# Point mutations in a minibinder against the DNA repair protein RadC

Target, a RadC sequence from Alcaligenaceae that may be a single domain of the protein: MNRPAVVRDFCISLLSHEVVEKCLLLLVNTRHQLIHHEEASRGTLNQTAVYPREIAATALRHNAWGVILAHNHPSGLAQPSLADIQLTQQLRRGLALLDIRLVDHIIVAGATAISLAELGKL

Starting minibinder, 65 residues: MLSREEIEEAFELLLFLFGDPDDEKRLRAAFQIGVEYYERGGRSFEAAFREAFRKYIEARRRERQ

The predicted pose of the binder on its target:
């Protein structure tokens, strides 16, 4: 998972067909190898609930070095919302205090994906 | 070495993002042990808090099971 295209393709494979917003948590070790992935949220039709405590707890249970977040925009528009950016930056700060790296946040829209890290929005 | 104020600010952010308001006292006690290890040396602040939170999560999980 240390190459951006590999991460994007994996996230697309899991999310491109979803008709509701879902959030995935990918856990990686120091060599950026995927050690675990799971659905991080149970979306309502109105919003995806992301629970920072559960993200941190899951990362620590697996002794993860880092996490990658991914979610889809069923609208087909990959552009991150202000809320996406604000949550990502706040979560990055909190996870860093626990020695957990937020490696990236990937947004999937149809067959495309955008990296918040590449946009400088982490 | 972080100041006392910086440590308290970090704790408040951790409590806000990752805390359970119904269990604040136990979480605060766990982080105080982490603070002591950090102040005695041998670990970075983040490593001490990671271990403290990991132990807290494990204890909570065992209680719920």
């Amino acid at each position: 998972m240390n190459r951006p295209a590999v991460v994007r393709d994996f996230c697309i494979s899991l999310l491109s067909h979803e008709v509701v917003e879902k959030c995935l948590l990918l856990l990686v070790n120091t060599r950026h190898q995927l050690i675990h992935h799971e659905e991080a949220s149970r979306g309502t039709l109105n919003q995806t609930a992301v629970y920072p405590r559960e993200i941190a707890a899951t990362a620590l249970r697996h002794n993860a070095w880092g996490v990658i977040l991914a979610h889809n925009h069923p609208s087909g528009l990959a552009q991150p919302s202000l809320a996406d950016i604000q949550l990502t930056q706040q979560l990055r700060r909190g996870l860093a205090l626990l020695d957990i790296r937020l490696v990236d946040h990937i947004i999937v829209a149809g067959a495309t994906a955008i990296s918040l890290a590449e946009l400088g929005k982490l | 070495m972080l100041s006392r104020e910086e440590i308290e600010e970090a704790f408040e952010l951790l409590l806000f993002l990752f805390g359970d308001p119904d269990d604040e006292k136990r979480l605060r006690a766990a982080f105080q042990i982490g603070v002591e290890y950090y102040e005695r040396g041998g670990r970075s602040f983040e490593a001490a808090f990671r271990e403290a939170f990991r132990k807290y999560i494990e204890a909570r999980r065992r209680e719920r099971q």

The site spans two helical stretches of the target, one bearing P52, R53, A56, A57, L60 and R61, the other running from L87 to L98. Much of it is nonpolar, with several leucines lying among small residues such as target A56 and G94. Loops containing target N63, A64 and D99 add a polar edge.

In the starting design, binder helix 1 places A10, L13 and L14 against target L97, and L17 against target Q90. Binder F18 reaches both target helices, including P52, A56, G94 and L98. Binder helix 3 contributes E46, R50, F53, R54, I57 and R61, extending from target L97 and D99 across L60 to target A57 and R61.

All structures and binding outcomes here are computed predictions, not laboratory measurements. Each mutant is made from the best design so far, called the incumbent, and is compared with it.

(1) K25G removes the side chain of a lysine in binder helix 2 that has no steady contact with the target. The mutant scores above the starting design and becomes the incumbent. G25 makes no steady contact either, but binder helix 1 sits differently. Binder F16 now meets target P52, L87 and Q90, while binder F18 gives up target P52 and G94. Binder L17 leaves target Q90 and settles between the two target helices. The glycine probably acts indirectly, perhaps by giving the backbone the freedom to reposition helix 1.

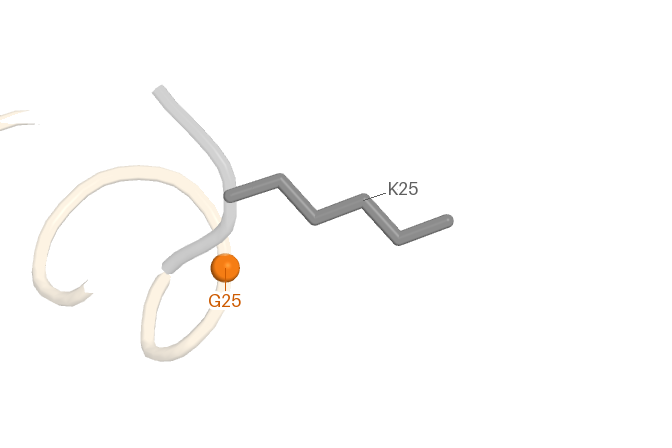
K25G is shown with no target residue near enough to draw; in the close-ups, the old side chain is gray, the new one orange and any target residues blue. Each close-up shows one of several predicted models, with close polar atoms joined by dashes; the text goes by what most predictions agree on, which may be fewer bonds.

(2) F53P puts proline in binder helix 3, replacing a phenylalanine that rests on target L98. It ranks far worse and is discarded. The mutant cannot be placed on the target with confidence, so its contacts are unknown. Proline lacks the amide hydrogen needed within a helix, and it probably distorts helix 3 as well as removing a nonpolar contact.

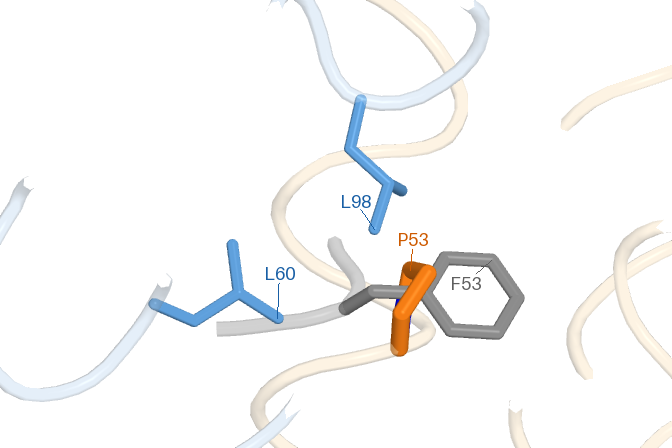
F53P is shown with target L60 and L98.

(3) K55R exchanges one positive side chain for another at a position in binder helix 3 without stable target contact. The mutation is predicted to be harmless but brings no gain, and the incumbent stays. The arginine also fails to engage the target, which fits the unchanged result.

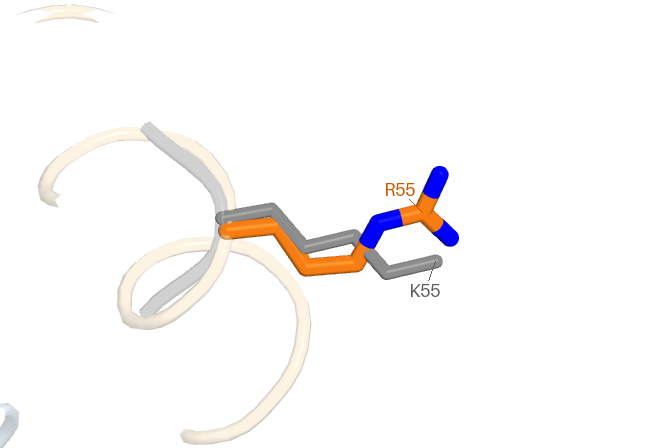
K55R is shown with no target residue within drawing range.

(4) E46V replaces a glutamate in binder helix 3 that lies against target L97 and D99. The predicted effect is negative, and E46 is retained. Valine keeps target D99 but not L97. Elsewhere, binder L13, L14 and F16 lose target L97, L98 and P52, respectively, while binder L17 and F18 regain some of their starting contacts. A short, beta-branched residue may both reach less far and suit the helix less well.

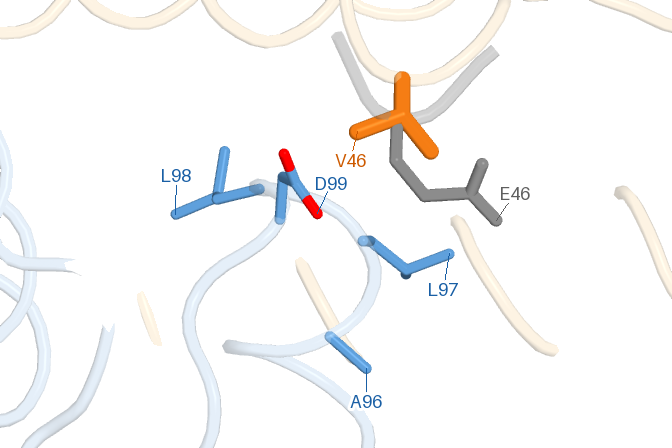
E46V is shown with target A96, L97, L98 and D99.

(5) R61Q neutralizes an arginine in binder helix 3 that touches target R61, a residue of the same charge. The mutant scores level with the incumbent and is not adopted. Glutamine only grazes target R61. Relief from repulsion may offset the lost packing, or this pairing may simply matter little.

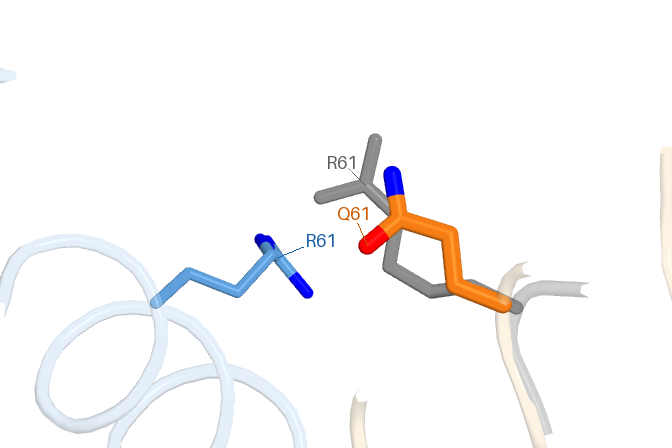
The binder's R61Q is shown with the target's R61.

(6) R54L substitutes leucine for an arginine in binder helix 3 that is in marginal contact with target L60. This mutant scores far below the incumbent and is dropped. The leucine does lie against target L60, but binder F16 loses target P52, L87 and Q90, and binder L17 and F18 return toward their starting positions. The cost seems to come from this shift in helix 1, although the contacts do not show why the mutation causes it.

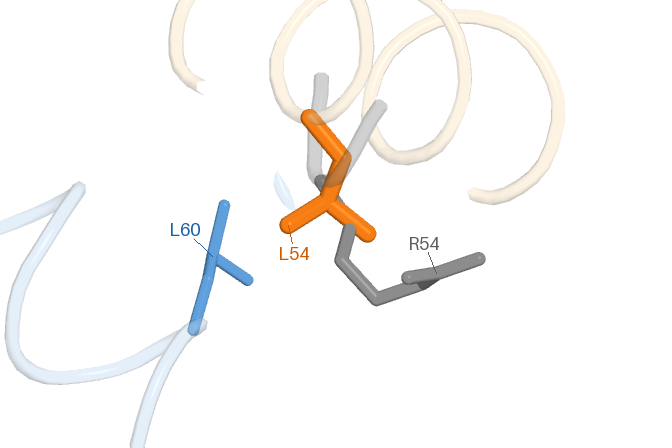
R54L is shown with target L60.

(7) R50V changes an arginine in binder helix 3 that hydrogen-bonds to target N63 and to the backbone of target A64 and D99, while also touching target L98. It is predicted to be very harmful, so R50 stays. Valine preserves only the contact with target L98, and binder F16 loses target P52, L87 and L91. Arginine's length and hydrogen-bond donors probably anchor the binder to the target's loops, a role that a short hydrocarbon side chain cannot fill.

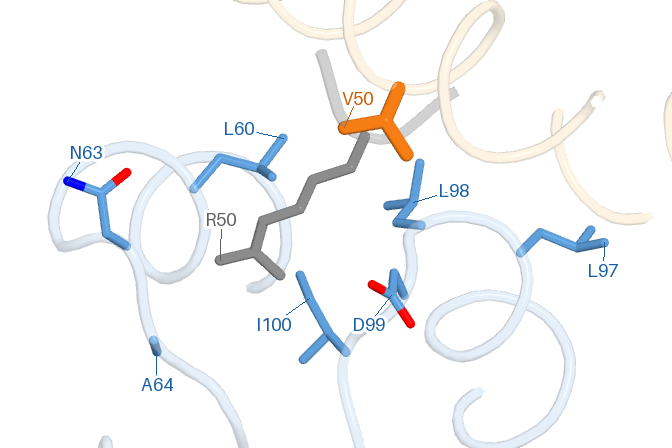
R50V is shown with target residues including N63, A64, L98 and D99.

(8) L17Y enlarges a leucine in binder helix 1 that sits among target P52, A56, G94, L95 and L98, its backbone hydrogen-bonded to that of target R53. The mutant is far inferior by the score and is rejected. Tyrosine touches only target Q90 and G94, and the backbone bond is gone. Binder F18 returns to target P52 and G94, while binder A10, L13 and F16 lose contacts. The space between the target helices appears to fit leucine but not the larger, polar-tipped ring at this position.

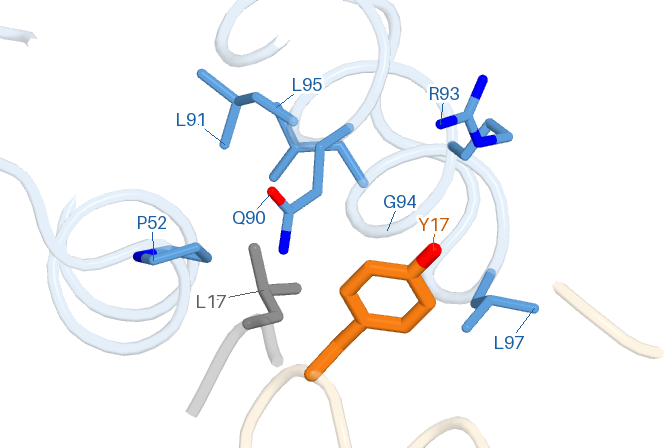
L17Y is shown with target residues including P52, Q90, G94 and L95.

(9) F49M replaces a phenylalanine in binder helix 3 that only brushes target L97 and L98. The predicted effect is positive, making K25G/F49M the incumbent. Methionine touches the same leucines just as lightly, and binder F16 loses target L91, so the contacts do not explain the gain. A flexible nonpolar chain may fit better within the binder, just behind the interface.

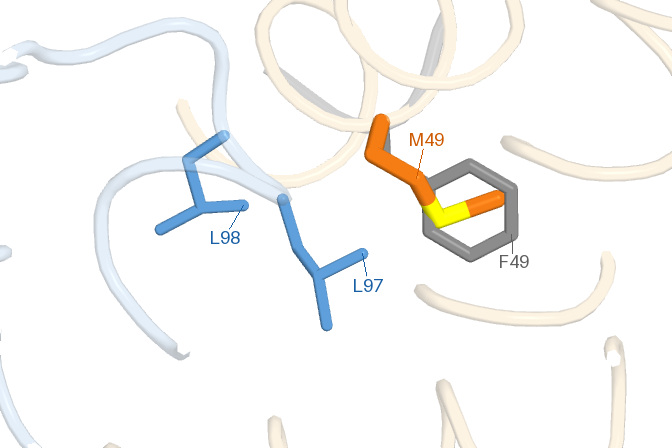
F49M is shown with target L97 and L98.

(10) E46Q removes the charge from the binder glutamate lying against target L97 and D99. The ranking is essentially unchanged, and the incumbent stands. Glutamine maintains both contacts. Taken with E46V, this suggests that side-chain length and shape matter more here than negative charge.

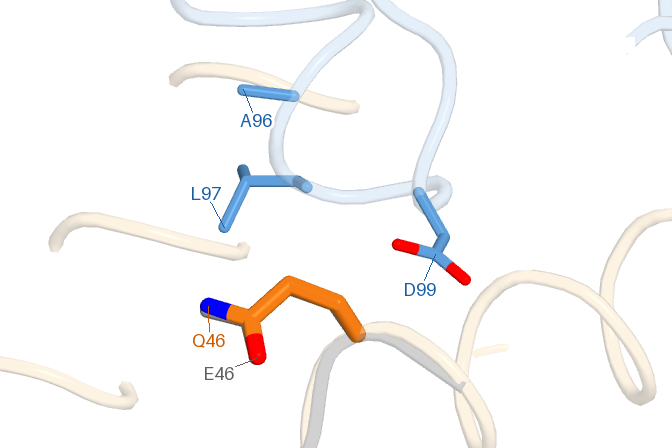
E46Q is shown with target A96, L97 and D99.

(11) I7L swaps isoleucine for its isomer at a position in binder helix 1 that has no lasting target contact. The mutant ranks better, and I7L/K25G/F49M becomes the incumbent. Leucine gains no steady contact, so the interface offers no direct explanation. Its greater preference for helices, or a better fit within the binder, could be responsible.

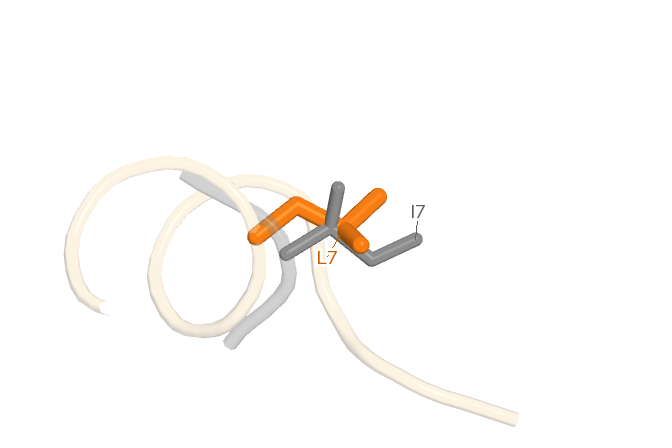
I7L is shown with no target residue close enough to appear.

(12) F18I trades an aromatic ring in binder helix 1, which rests on target A56 and L98, for a smaller branched chain. It scores below the incumbent and is not kept. Isoleucine retains target A56 but loses L98, and binder F16 parts from target P52. The ring's reach probably lets it bridge the two target helices.

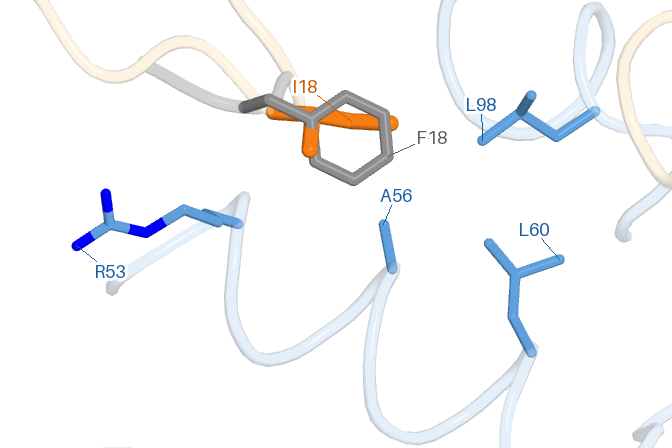
F18I is shown with target R53, A56, L60 and L98.

(13) L17Y is now made in the I7L/K25G/F49M background, where the binder leucine still contacts target P52, A56, G94, L95 and L98 and shares a backbone hydrogen bond with target R53. The mutation is predicted to be harmful, and leucine remains. Tyrosine lies against target P52, Q90, R93, G94 and L97, but lacks the backbone bond and the contacts with target A56, L95 and L98. Binder A10, L13 and F16 again lose contacts. Spreading along the surface apparently does not make up for leucine's fit between the helices.

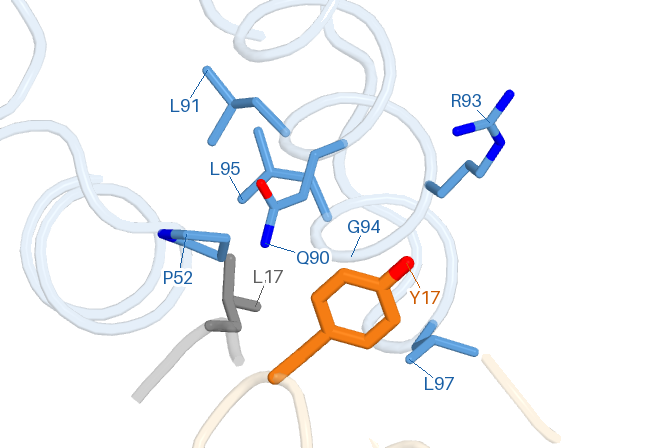
L17Y is shown with target residues including P52, Q90, R93, G94 and L97.

(14) F45Q places a polar amide where a phenylalanine in binder helix 3 meets target L97. The mutant is inferior by the score and is set aside. Glutamine has no steady target contact. The likely cost is the loss of nonpolar cover for target L97, possibly together with looser packing inside the binder.

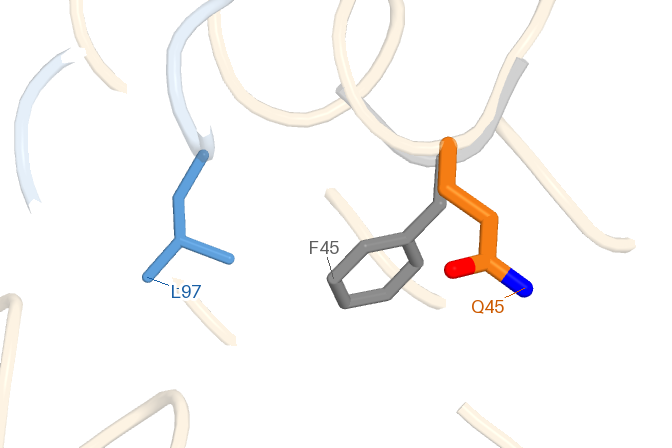
F45Q is shown with target L97.

(15) I33E introduces a negative charge in binder helix 2, at an isoleucine without regular target contact. The predicted effect is neutral, and the mutation is not carried forward. Glutamate likewise stays off the target. Binder R60 comes near the similarly charged target R53, with no evident net penalty.

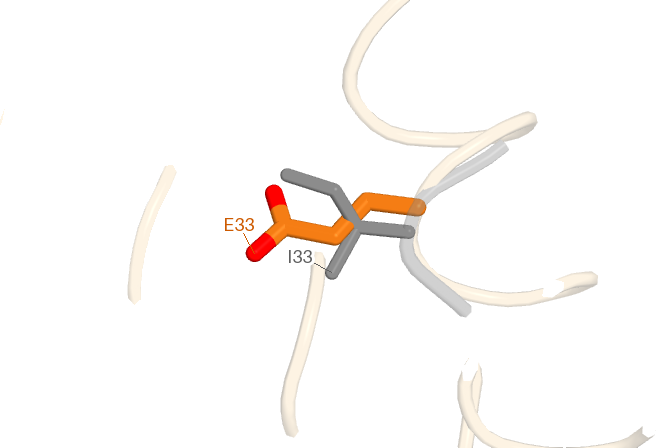
I33E is shown with no target residue near enough to include.

(16) R54L is made in the I7L/K25G/F49M background, where the binder arginine still only skims target L60. It ranks about the same as the incumbent, which is retained. Leucine again lies against target L60, but this time binder F16 loses only target P52. The contrast with mutant 6 suggests that the earlier penalty came from the wider shift in helix 1. F49M and I7L have both been added since then, so the tolerance cannot be assigned to either alone.

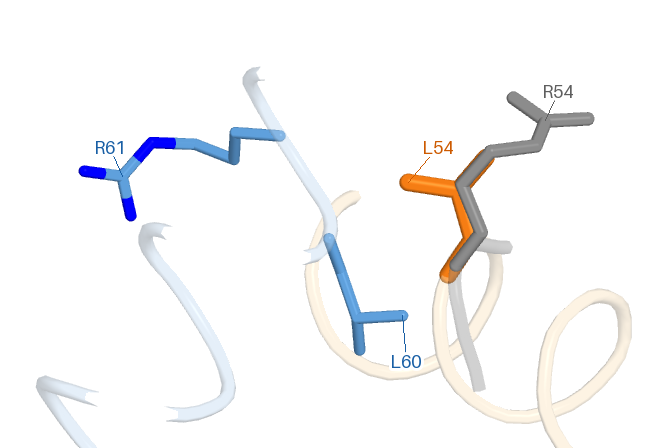
R54L is shown with target L60 and R61.

(17) L14S puts a small polar residue in binder helix 1, in place of a leucine touching target L97 and L98. The mutant scores about even with the incumbent and does not replace it. Serine makes only slight contact with target L97. Binder A10 and L13 lose that residue and binder L17 loses target L95, while binder M49 closes onto target L97. The methionine may compensate, and the leucine at position 14 appears dispensable in this background.

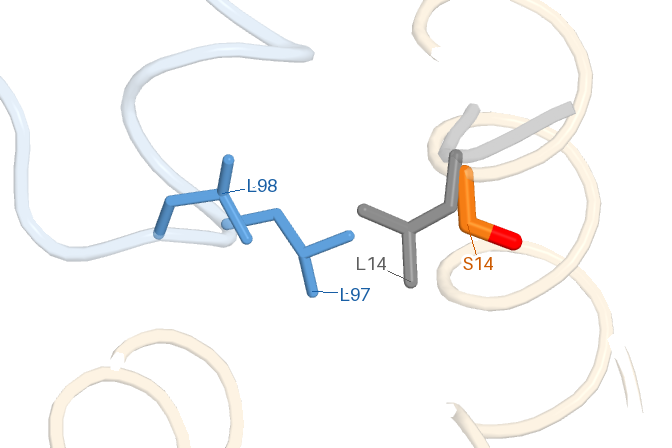
L14S is shown with target L97 and L98.

(18) I57V shortens an isoleucine in binder helix 3 that contacts target A57. The change is predicted to be harmless, though not helpful, and I57 is kept. Valine still reaches target A57 and also meets target R61. Either branched nonpolar residue seems adequate at this end of the interface.

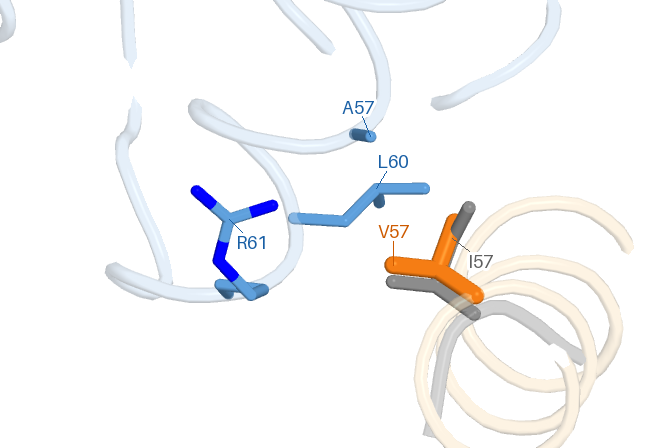
The binder's I57V is shown with target A57, L60 and R61.

(19) M49D substitutes aspartate for the binder methionine that lightly touches target L97 and L98. The predicted effect is strongly negative, and the incumbent is unchanged. No reliable placement on the target emerges. Since phenylalanine and methionine both support a modelled complex, the position is probably a nonpolar environment in which a short, charged side chain is costly.

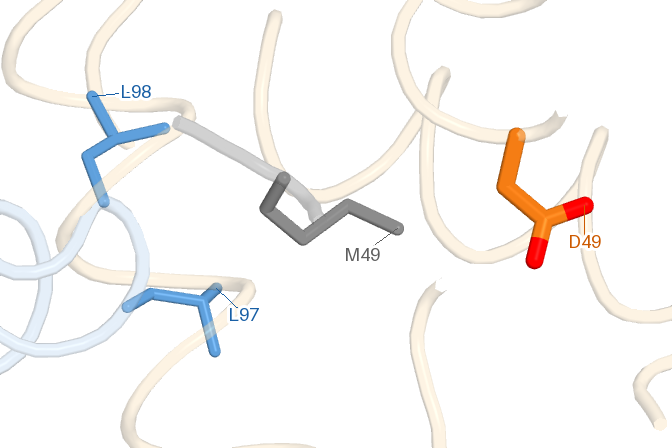
M49D, laid onto the incumbent's pose, is shown with target L97 and L98.

The best design overall is I7L/K25G/F49M: MLSREELEEAFELLLFLFGDPDDEGRLRAAFQIGVEYYERGGRSFEAAMREAFRKYIEARRRERQ

It ranks far better than the starting design, and its interface is predicted with confidence. None of its mutated side chains makes substantial target contact, so the gains probably come from how the binder supports and presents its interface.

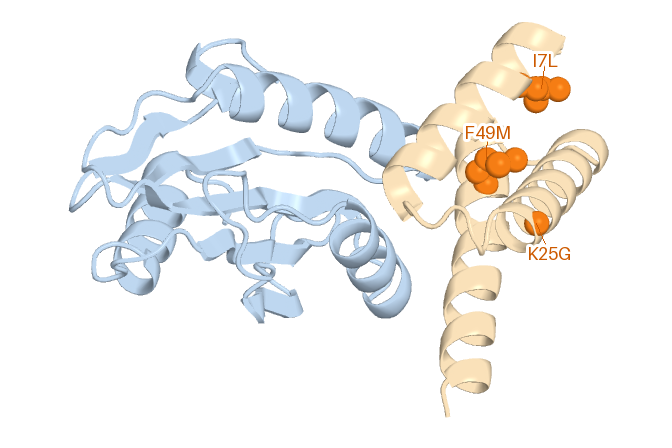
The final complex is shown with the target in pale blue, the binder in pale orange and the I7L/K25G/F49M positions as orange spheres.

Against this target, the predictions favor a nonpolar face across the two target helices, with a hydrogen-bonding anchor at the loops. On binder helix 1, they favor leucine at 17, seated among target P52, A56, G94, L95 and L98, and phenylalanine at 18 to bridge target A56 and L98. Binder F16 against target P52, L87 and Q90 accompanies the better arrangement, although it is never mutated itself. On binder helix 3, they favor arginine at 50 for target N63 and the backbone of A64 and D99, phenylalanine at 45 over target L97, and glutamate or glutamine at 46. Behind the interface, the preferred binder residues are leucine at 7, glycine at 25 and methionine at 49.

Binder positions 14, 33, 55, 57 and 61 tolerate the substitutions tried, while leucine at 54 is neutral at best. The predictions disfavor tyrosine at 17, isoleucine at 18, glutamine at 45 and valine at 46, and they weigh heavily against aspartate at 49, valine at 50 and proline at 53.